Researcher: The target is an EthD domain-containing protein from Boletales.

Target sequence: MSLRTDRVRITGSFKRKEGVSKEDFDNFWLNEHPKLFNSLDVVKKNILKYEQAHANEVVSKTLVDSGLNVAPFDAMAVFEASTFEALMEVFKSDEYRKTVGAESIKYFERGGQMFAANFATITDN

Starting minibinder: QQLEEQIEELLEEGDEDSFEALFFAFLDFQEEAEENGQDDLQREAQEFLDDFDEFYFFGANENSFERFAKVMRDAARRFLRAFRRQ

Predicted complex (target, then binder):
């Protein structure tokens, strides 16, 4: 078993902006953000996978009440591309800033956490 | 002059909402500057937008609001200096 050499991954973790309800945040991120993101030529060229994990508040509360340490994010996103340079090209592009970035500022709190990784799939049932 | 006054007022407020408003003001100006061939001002607006994007989403570890605000104030003031030279 080895780490993949044909793909790399960046995971981002974010909180919703103060004053934005979970319902409004989840609706924007699931239904509007992907339309903007996938419309970009640089995204079509470079992005091999984009996945969204939306926080489950009911399950999170259960885990916290059980004494577990639960990360306080509203959103975790997975992006994959062939190289880290290809991923950064998307995020630093003018077309991303003018569309995805500009709209995301309205819903996402400043200061997301990024995790850049090489990865392997150990089990895939 | 309306843009210059707007920038000065937002810098005086200096909170996160004000820097977000500057971001959108610079986005709007950059489109206008491109259409009007204002290359030097377009470049300075682009640098503000690049700095904002870097520090809003890709900020360094331990990025506090104070560091974000300092970077944004410095970038906006660079634009103002260029604007006043025009």
């Amino acid at each position: 078993m080895s780490l993949r050499t044909d793909r790399v991954r960046i995971t981002g973790s974010f909180k919703r902006k103060e004053g934005v309800s979970k319902e409004d945040f989840d609706n924007f991120w699931l239904n509007e953000h992907p339309k903007l993101f996938n419309s970009l030529d640089v995204v079509k060229k470079n992005i091999l996978k984009y996945e969204q994990a939306h926080a489950n508040e009911v399950v999170s509360k259960t885990l916290v009440d059980s004494g577990l340490n639960v990360a306080p994010f509203d959103a975790m996103a997975v992006f994959e591309a062939s190289t880290f340079e290809a991923l950064m090209e998307v995020f630093k592009s003018d077309e991303y800033r003018k569309t995805v970035g500009a709209e995301s500022i309205k819903y996402f709190e400043r200061g997301g956490q990024m995790f850049a990784a090489n990865f392997a799939t150990i089990t895939d049932n | 002059q309306q843009l210059e006054e707007q920038i000065e007022e937002l810098l005086e407020e200096g909170d996160e909402d004000s820097f977000e408003a500057l971001f959108f003001a610079f986005l709007d100006f950059q489109e206008e500057a491109e259409e009007n061939g204002q290359d030097d001002l377009q470049r300075e607006a682009q640098e503000f937008l690049d700095d904002f994007d870097e520090f809003y989403f890709f900020g360094a570890n331990e990025n506090s609001f104070e560091r974000f605000a300092k970077v944004m104030r410095d970038a906006a003031r660079r634009f103002l200096r260029a604007f006043r030279r025009q």

Modeller: All structures and binding changes here are computed predictions, not laboratory measurements.

Researcher: What happens to the binder with F to L at position 23, F to W at 55 and F to V at 58?

Modeller: The variant is far less likely to bind, by the model. In the starting design, F23 on helix 2 rests against the target's R97, A102 and I105, F55 on helix 3 grazes R110, and loop residue F58 meets F91 and M114. The variant has no reliable placement, and no single mutation can be blamed.

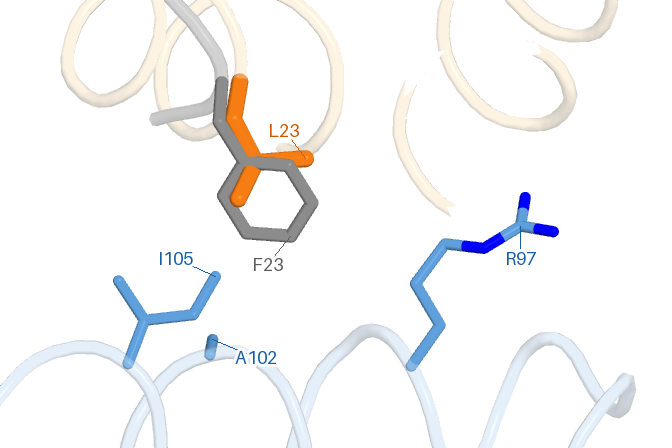
F to L at position 23 beside target R97, A102 and I105, with the old side chain gray, the new one orange and target residues blue. Dashes in these pictures mark polar contacts in a single prediction; only those that persist from model to model count as bonds in the text.

Researcher: And Y to M at position 56, in helix 3?

Modeller: Predicted affinity is higher, and this becomes the running best. Methionine gives up tyrosine's hydrogen bonds to the target's K17 and F108 backbone, but keeps its packing, adds side-chain contact with F108, and bonds backbone to backbone with G112 as well as G111. The binder's F55 now engages R110 and G111, and its E31 pairs with K98. A flexible side chain may let this stretch settle against the target's loop.

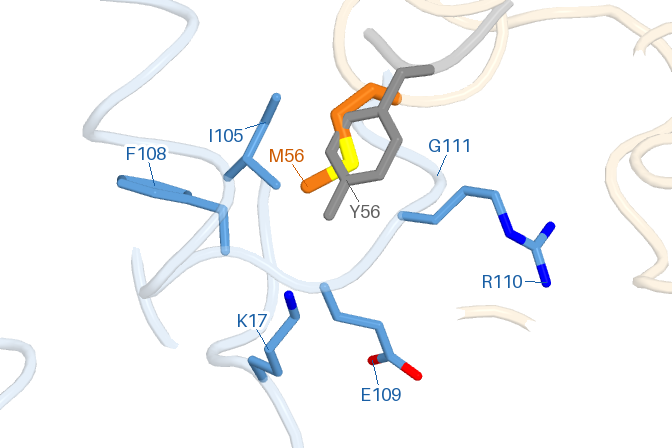
Y to M at position 56, with target K17, I105 and F108 to G111.

Researcher: On that design, what about F to Y at position 23, E to K at 34 and F to I at 55?

Modeller: The predicted effect is strongly negative, with no trustworthy complex to inspect. The binder's E34 has no lasting target contact, whereas F23 and F55 both sit in the interface. That makes them likelier suspects, though this variant cannot separate them.

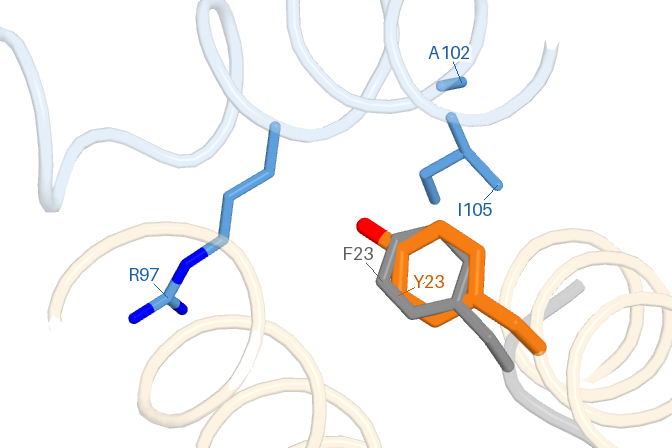
F to Y at position 23, with target R97, A102 and I105.

Researcher: Suppose F to I at position 55 comes with F to L at 65 and D to R at 74?

Modeller: That also underperforms badly in silico, and its placement is uncertain. On binder helix 4, F65 only brushes the target's R110, and D74 has no regular partner. The mutation shared with the previous variant removes the ring at 55 that lies against R110, which is suggestive but not decisive.

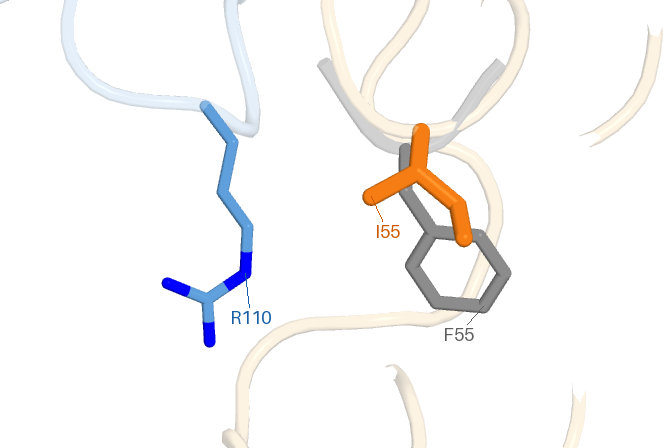
F to I at position 55, with target R110.

Researcher: How about E to S at position 16 with F to V at 57?

Modeller: Predicted affinity is much lower, and the model cannot settle on a complex. The binder's E16 forms a salt bridge with the target's R110, while F57 lies against G101, S104, I105 and F108. Serine lacks the charge and valine the reach, so either loss could matter.

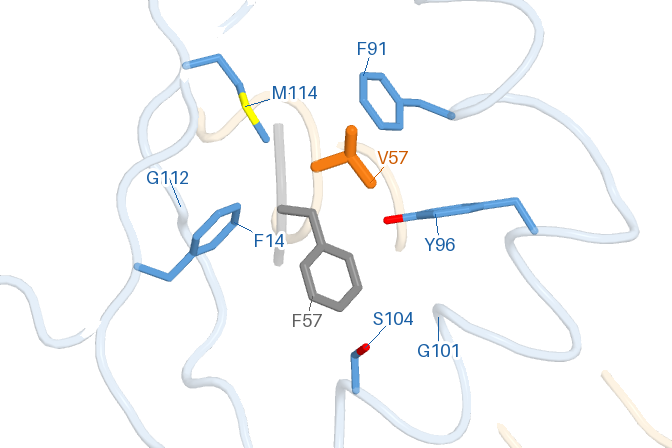
F to V at position 57, with target residues including F14, F91, G101 and S104.

Researcher: What do L to V at position 27, Q to V at 30 and Q to R at 46 do?

Modeller: Together they outperform the running best in silico and are carried forward. On helix 3, Q46 only skims the target's D94, whereas R46 forms a salt bridge with it. On helix 2, V27 keeps leucine's contacts with R97 and K98, and V30 just reaches D94. The binder's F23 and F57 lose some packing. The new charge pair plausibly helps, but it is not isolated.

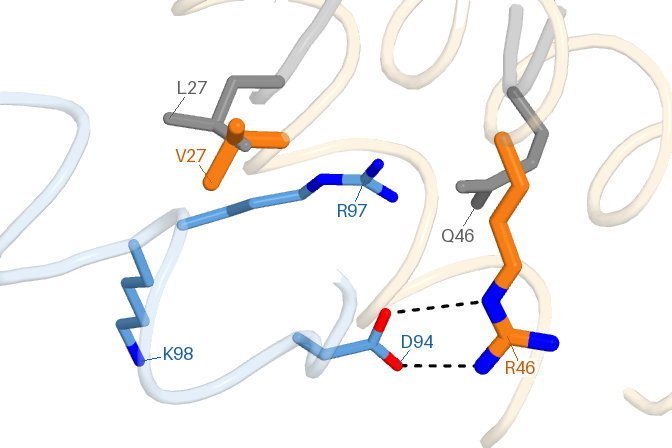
L to V at position 27 and Q to R at 46, with target D94, R97 and K98.

Researcher: And F to I at position 55 alone?

Modeller: The predicted effect is large and negative, with no dependable pose. Phenylalanine here lies against the target's R110 while its backbone bonds to G111. Isoleucine branches close to the backbone and may disturb that fit. This mutation could account for both earlier setbacks that include it.

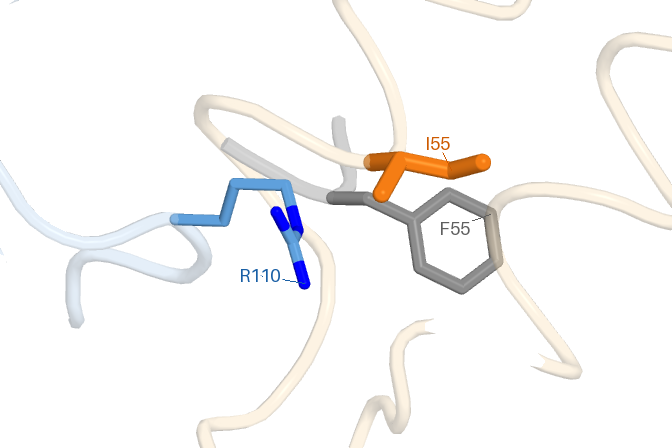
F to I at position 55, next to target R110.

Researcher: What about E to L at position 20, in helix 2?

Modeller: By the model, it is much less likely to bind. Leucine still touches the target's I105 but cannot keep glutamate's salt bridge with K17. The binder's F23, V27 and M56 also lose contacts, and its R46 ends up near the similarly charged R97. The salt bridge may help align the whole interface.

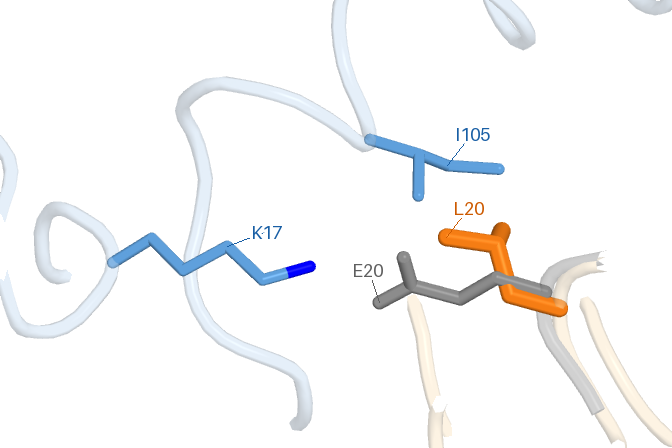
E to L at position 20, with target K17 and I105.

Researcher: Does F to L at position 23 change anything by itself?

Modeller: Predicted affinity drops sharply. Phenylalanine covers the target's A102 and I105, while leucine scarcely reaches I105. The binder's V27 and M56 lose packing too. Hydrophobicity alone seems insufficient, perhaps because a broad ring is needed to span this face of the target's helix.

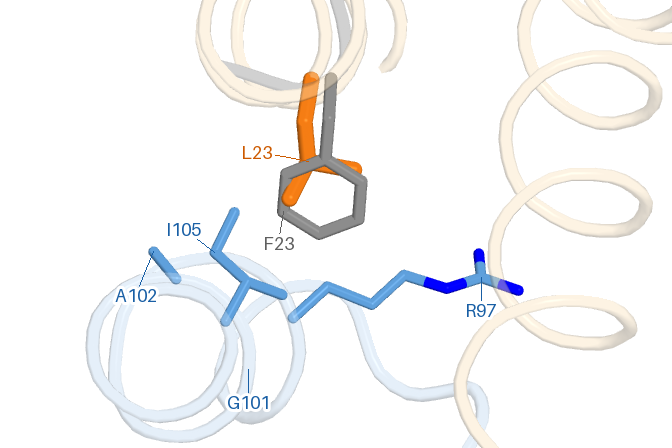
F to L at position 23, with target R97, G101, A102 and I105.

Researcher: And F to Y at position 23, D to P at 39 and R to A at 67?

Modeller: The predicted effect is neutral, so the running best stays. Tyrosine preserves the ring's contacts with the target's A102 and I105, which suggests room for a hydroxyl. Binder positions 39 and 67 have no persistent target contact before or after.

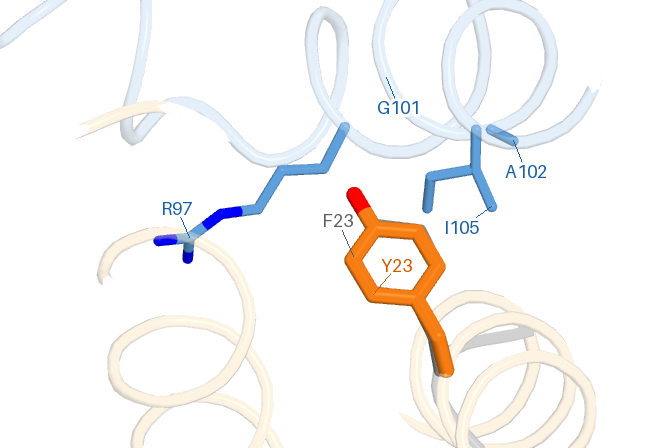
F to Y at position 23, with target R97, G101, A102 and I105.

Researcher: What comes of F to G at position 55 with M to Y at 56?

Modeller: This variant is more likely to bind, by the model, and becomes the running best. G55 hardly touches the target, but Y56 regains its hydrogen bonds to K17 and the F108 backbone and adds one to the I105 backbone. The binder's F23 spreads onto R97 and G101, although G59 and N63 lose hydrogen bonds. So a ring at 55 is not essential. Glycine may give tyrosine freedom to settle, where isoleucine may constrain the backbone.

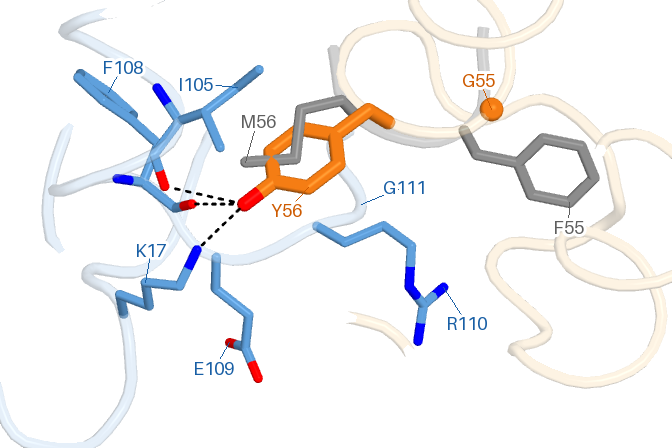
M to Y at position 56 and F to G at 55, with target K17, I105 and F108 to G111.

Researcher: With glycine at 55, how does Y to M at position 56 fare?

Modeller: It underperforms by a wide margin in silico. Methionine retains R110 and backbone bonds to the target's loop, but tyrosine's side-chain hydrogen bonds and its packing against I105 and E109 disappear. The binder's F23 loses much of its contact as well. The same mutation is favorable beside F55, so methionine may depend on that neighboring ring.

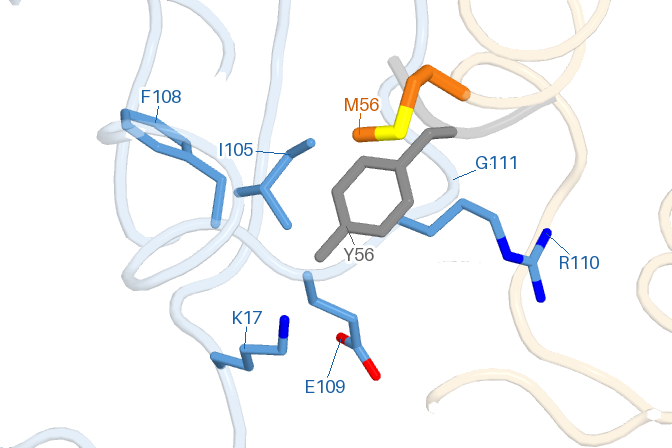
Y to M at position 56, with target K17, I105 and F108 to G111.

Researcher: What about F to T at position 23?

Modeller: Predicted affinity is far lower, and no convincing pose emerges. In the running best, F23 spans the target's R97, G101, A102 and I105. Small, polar threonine probably cannot cover that surface.

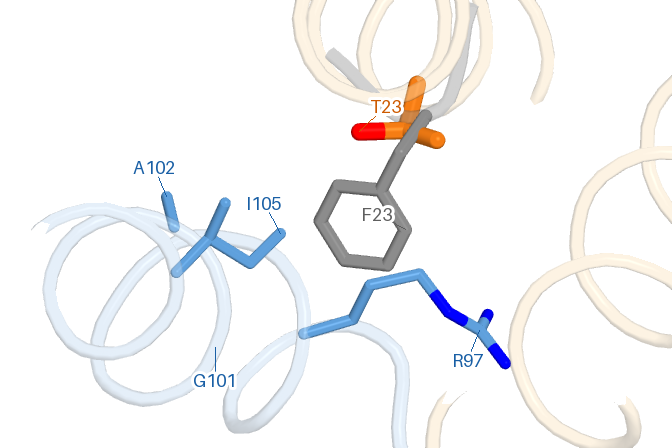
F to T at position 23, with target R97, G101, A102 and I105.

Researcher: And F to Y at position 23 together with Y to M at 56?

Modeller: The pair has a strongly negative predicted effect, leaving the binder's placement unresolved. Both mutations alter rings that touch the target's I105. Methionine at 56 is already costly beside G55, so tyrosine at 23 need not be the cause.

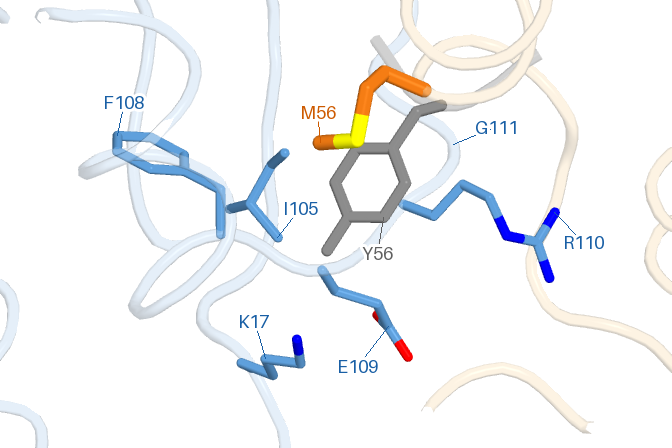
Y to M at position 56, with target K17, I105 and F108 to G111.

Researcher: How does E to I at position 20 compare?

Modeller: It is less likely to bind than the running best, by the model. Like leucine, isoleucine keeps contact with the target's I105 and forfeits the K17 salt bridge. The binder's F23 also slips off G101, and V27 off R97. Both substitutions point to the value of the negative charge.

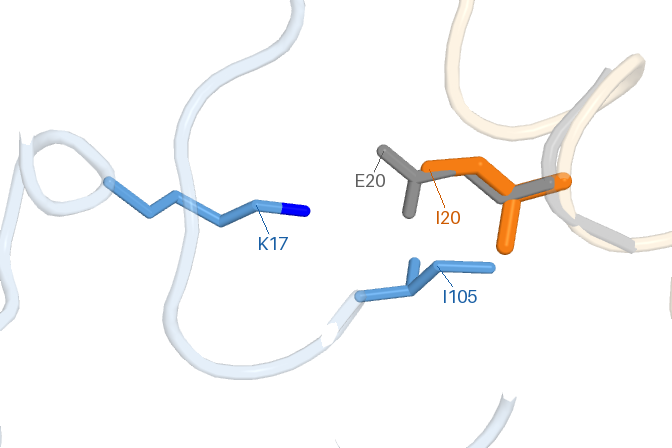
E to I at position 20, with target K17 and I105.

Researcher: And K to R at position 70, in helix 4?

Modeller: Predicted affinity is essentially unchanged, and the mutation is not kept. The charge is conserved, and neither side chain holds a contact with the target.

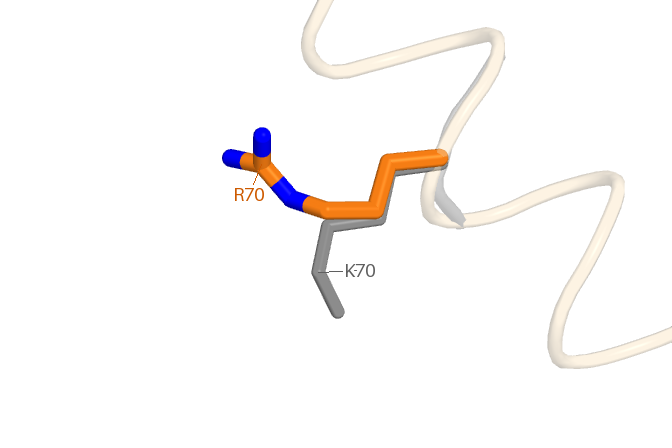
K to R at position 70, with no target residue close enough to draw.

Researcher: What about D to T at position 15, F to Y at 23 and F to P at 24?

Modeller: The variant performs about level in silico and is not adopted. Binder position 15 stays out of the interface, and Y23 keeps phenylalanine's contacts. P24 loses F24's packing against the target's A102 and I105, while the binder's E16 and F58 shed some packing too. Proline usually strains a helix, and the contacts do not explain why these losses cost so little.

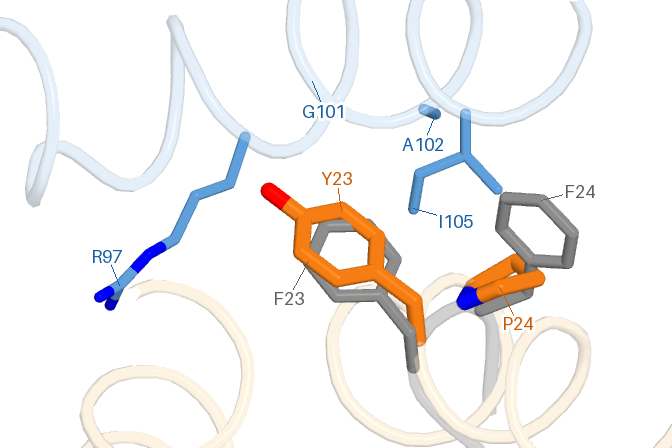
F to Y at position 23 and F to P at 24, with target R97, G101, A102 and I105.

Researcher: Which design is best overall?

Modeller: The one carrying V27, V30, R46 and G55, with Y56 restored. Its predicted affinity is far higher than the starting design's, and its modelled interface is confident.

Final sequence: QQLEEQIEELLEEGDEDSFEALFFAFVDFVEEAEENGQDDLQREAREFLDDFDEGYFFGANENSFERFAKVMRDAARRFLRAFRRQ

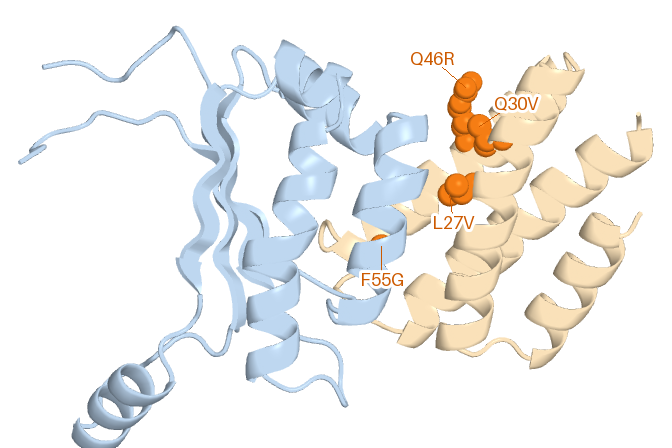
The final complex, with the target pale blue, the binder pale orange and side chains that differ from the start as orange spheres.

Researcher: So what does this target want from a binder?

Modeller: The predictions favor an aromatic core bordered by complementary charges. Binder position 23 wants phenylalanine or tyrosine over the target's helix from R97 to I105. At 56, tyrosine both packs and hydrogen-bonds around K17 and I105 to G111. F57 and F58 cover a patch including F14, F91 and M114, though neither is mutated alone.

Around these, the favored design pairs the binder's E20 with K17, E16 with R110, E31 with K98, D50 and D53 with R97, and R46 with D94. Of those charges, only E20 is probed individually.

The predictions argue against leucine or threonine at 23, hydrophobic replacements at 20 and isoleucine at 55. Positions 55 and 56 are best chosen together: they favor glycine followed by tyrosine, and disfavor glycine followed by methionine.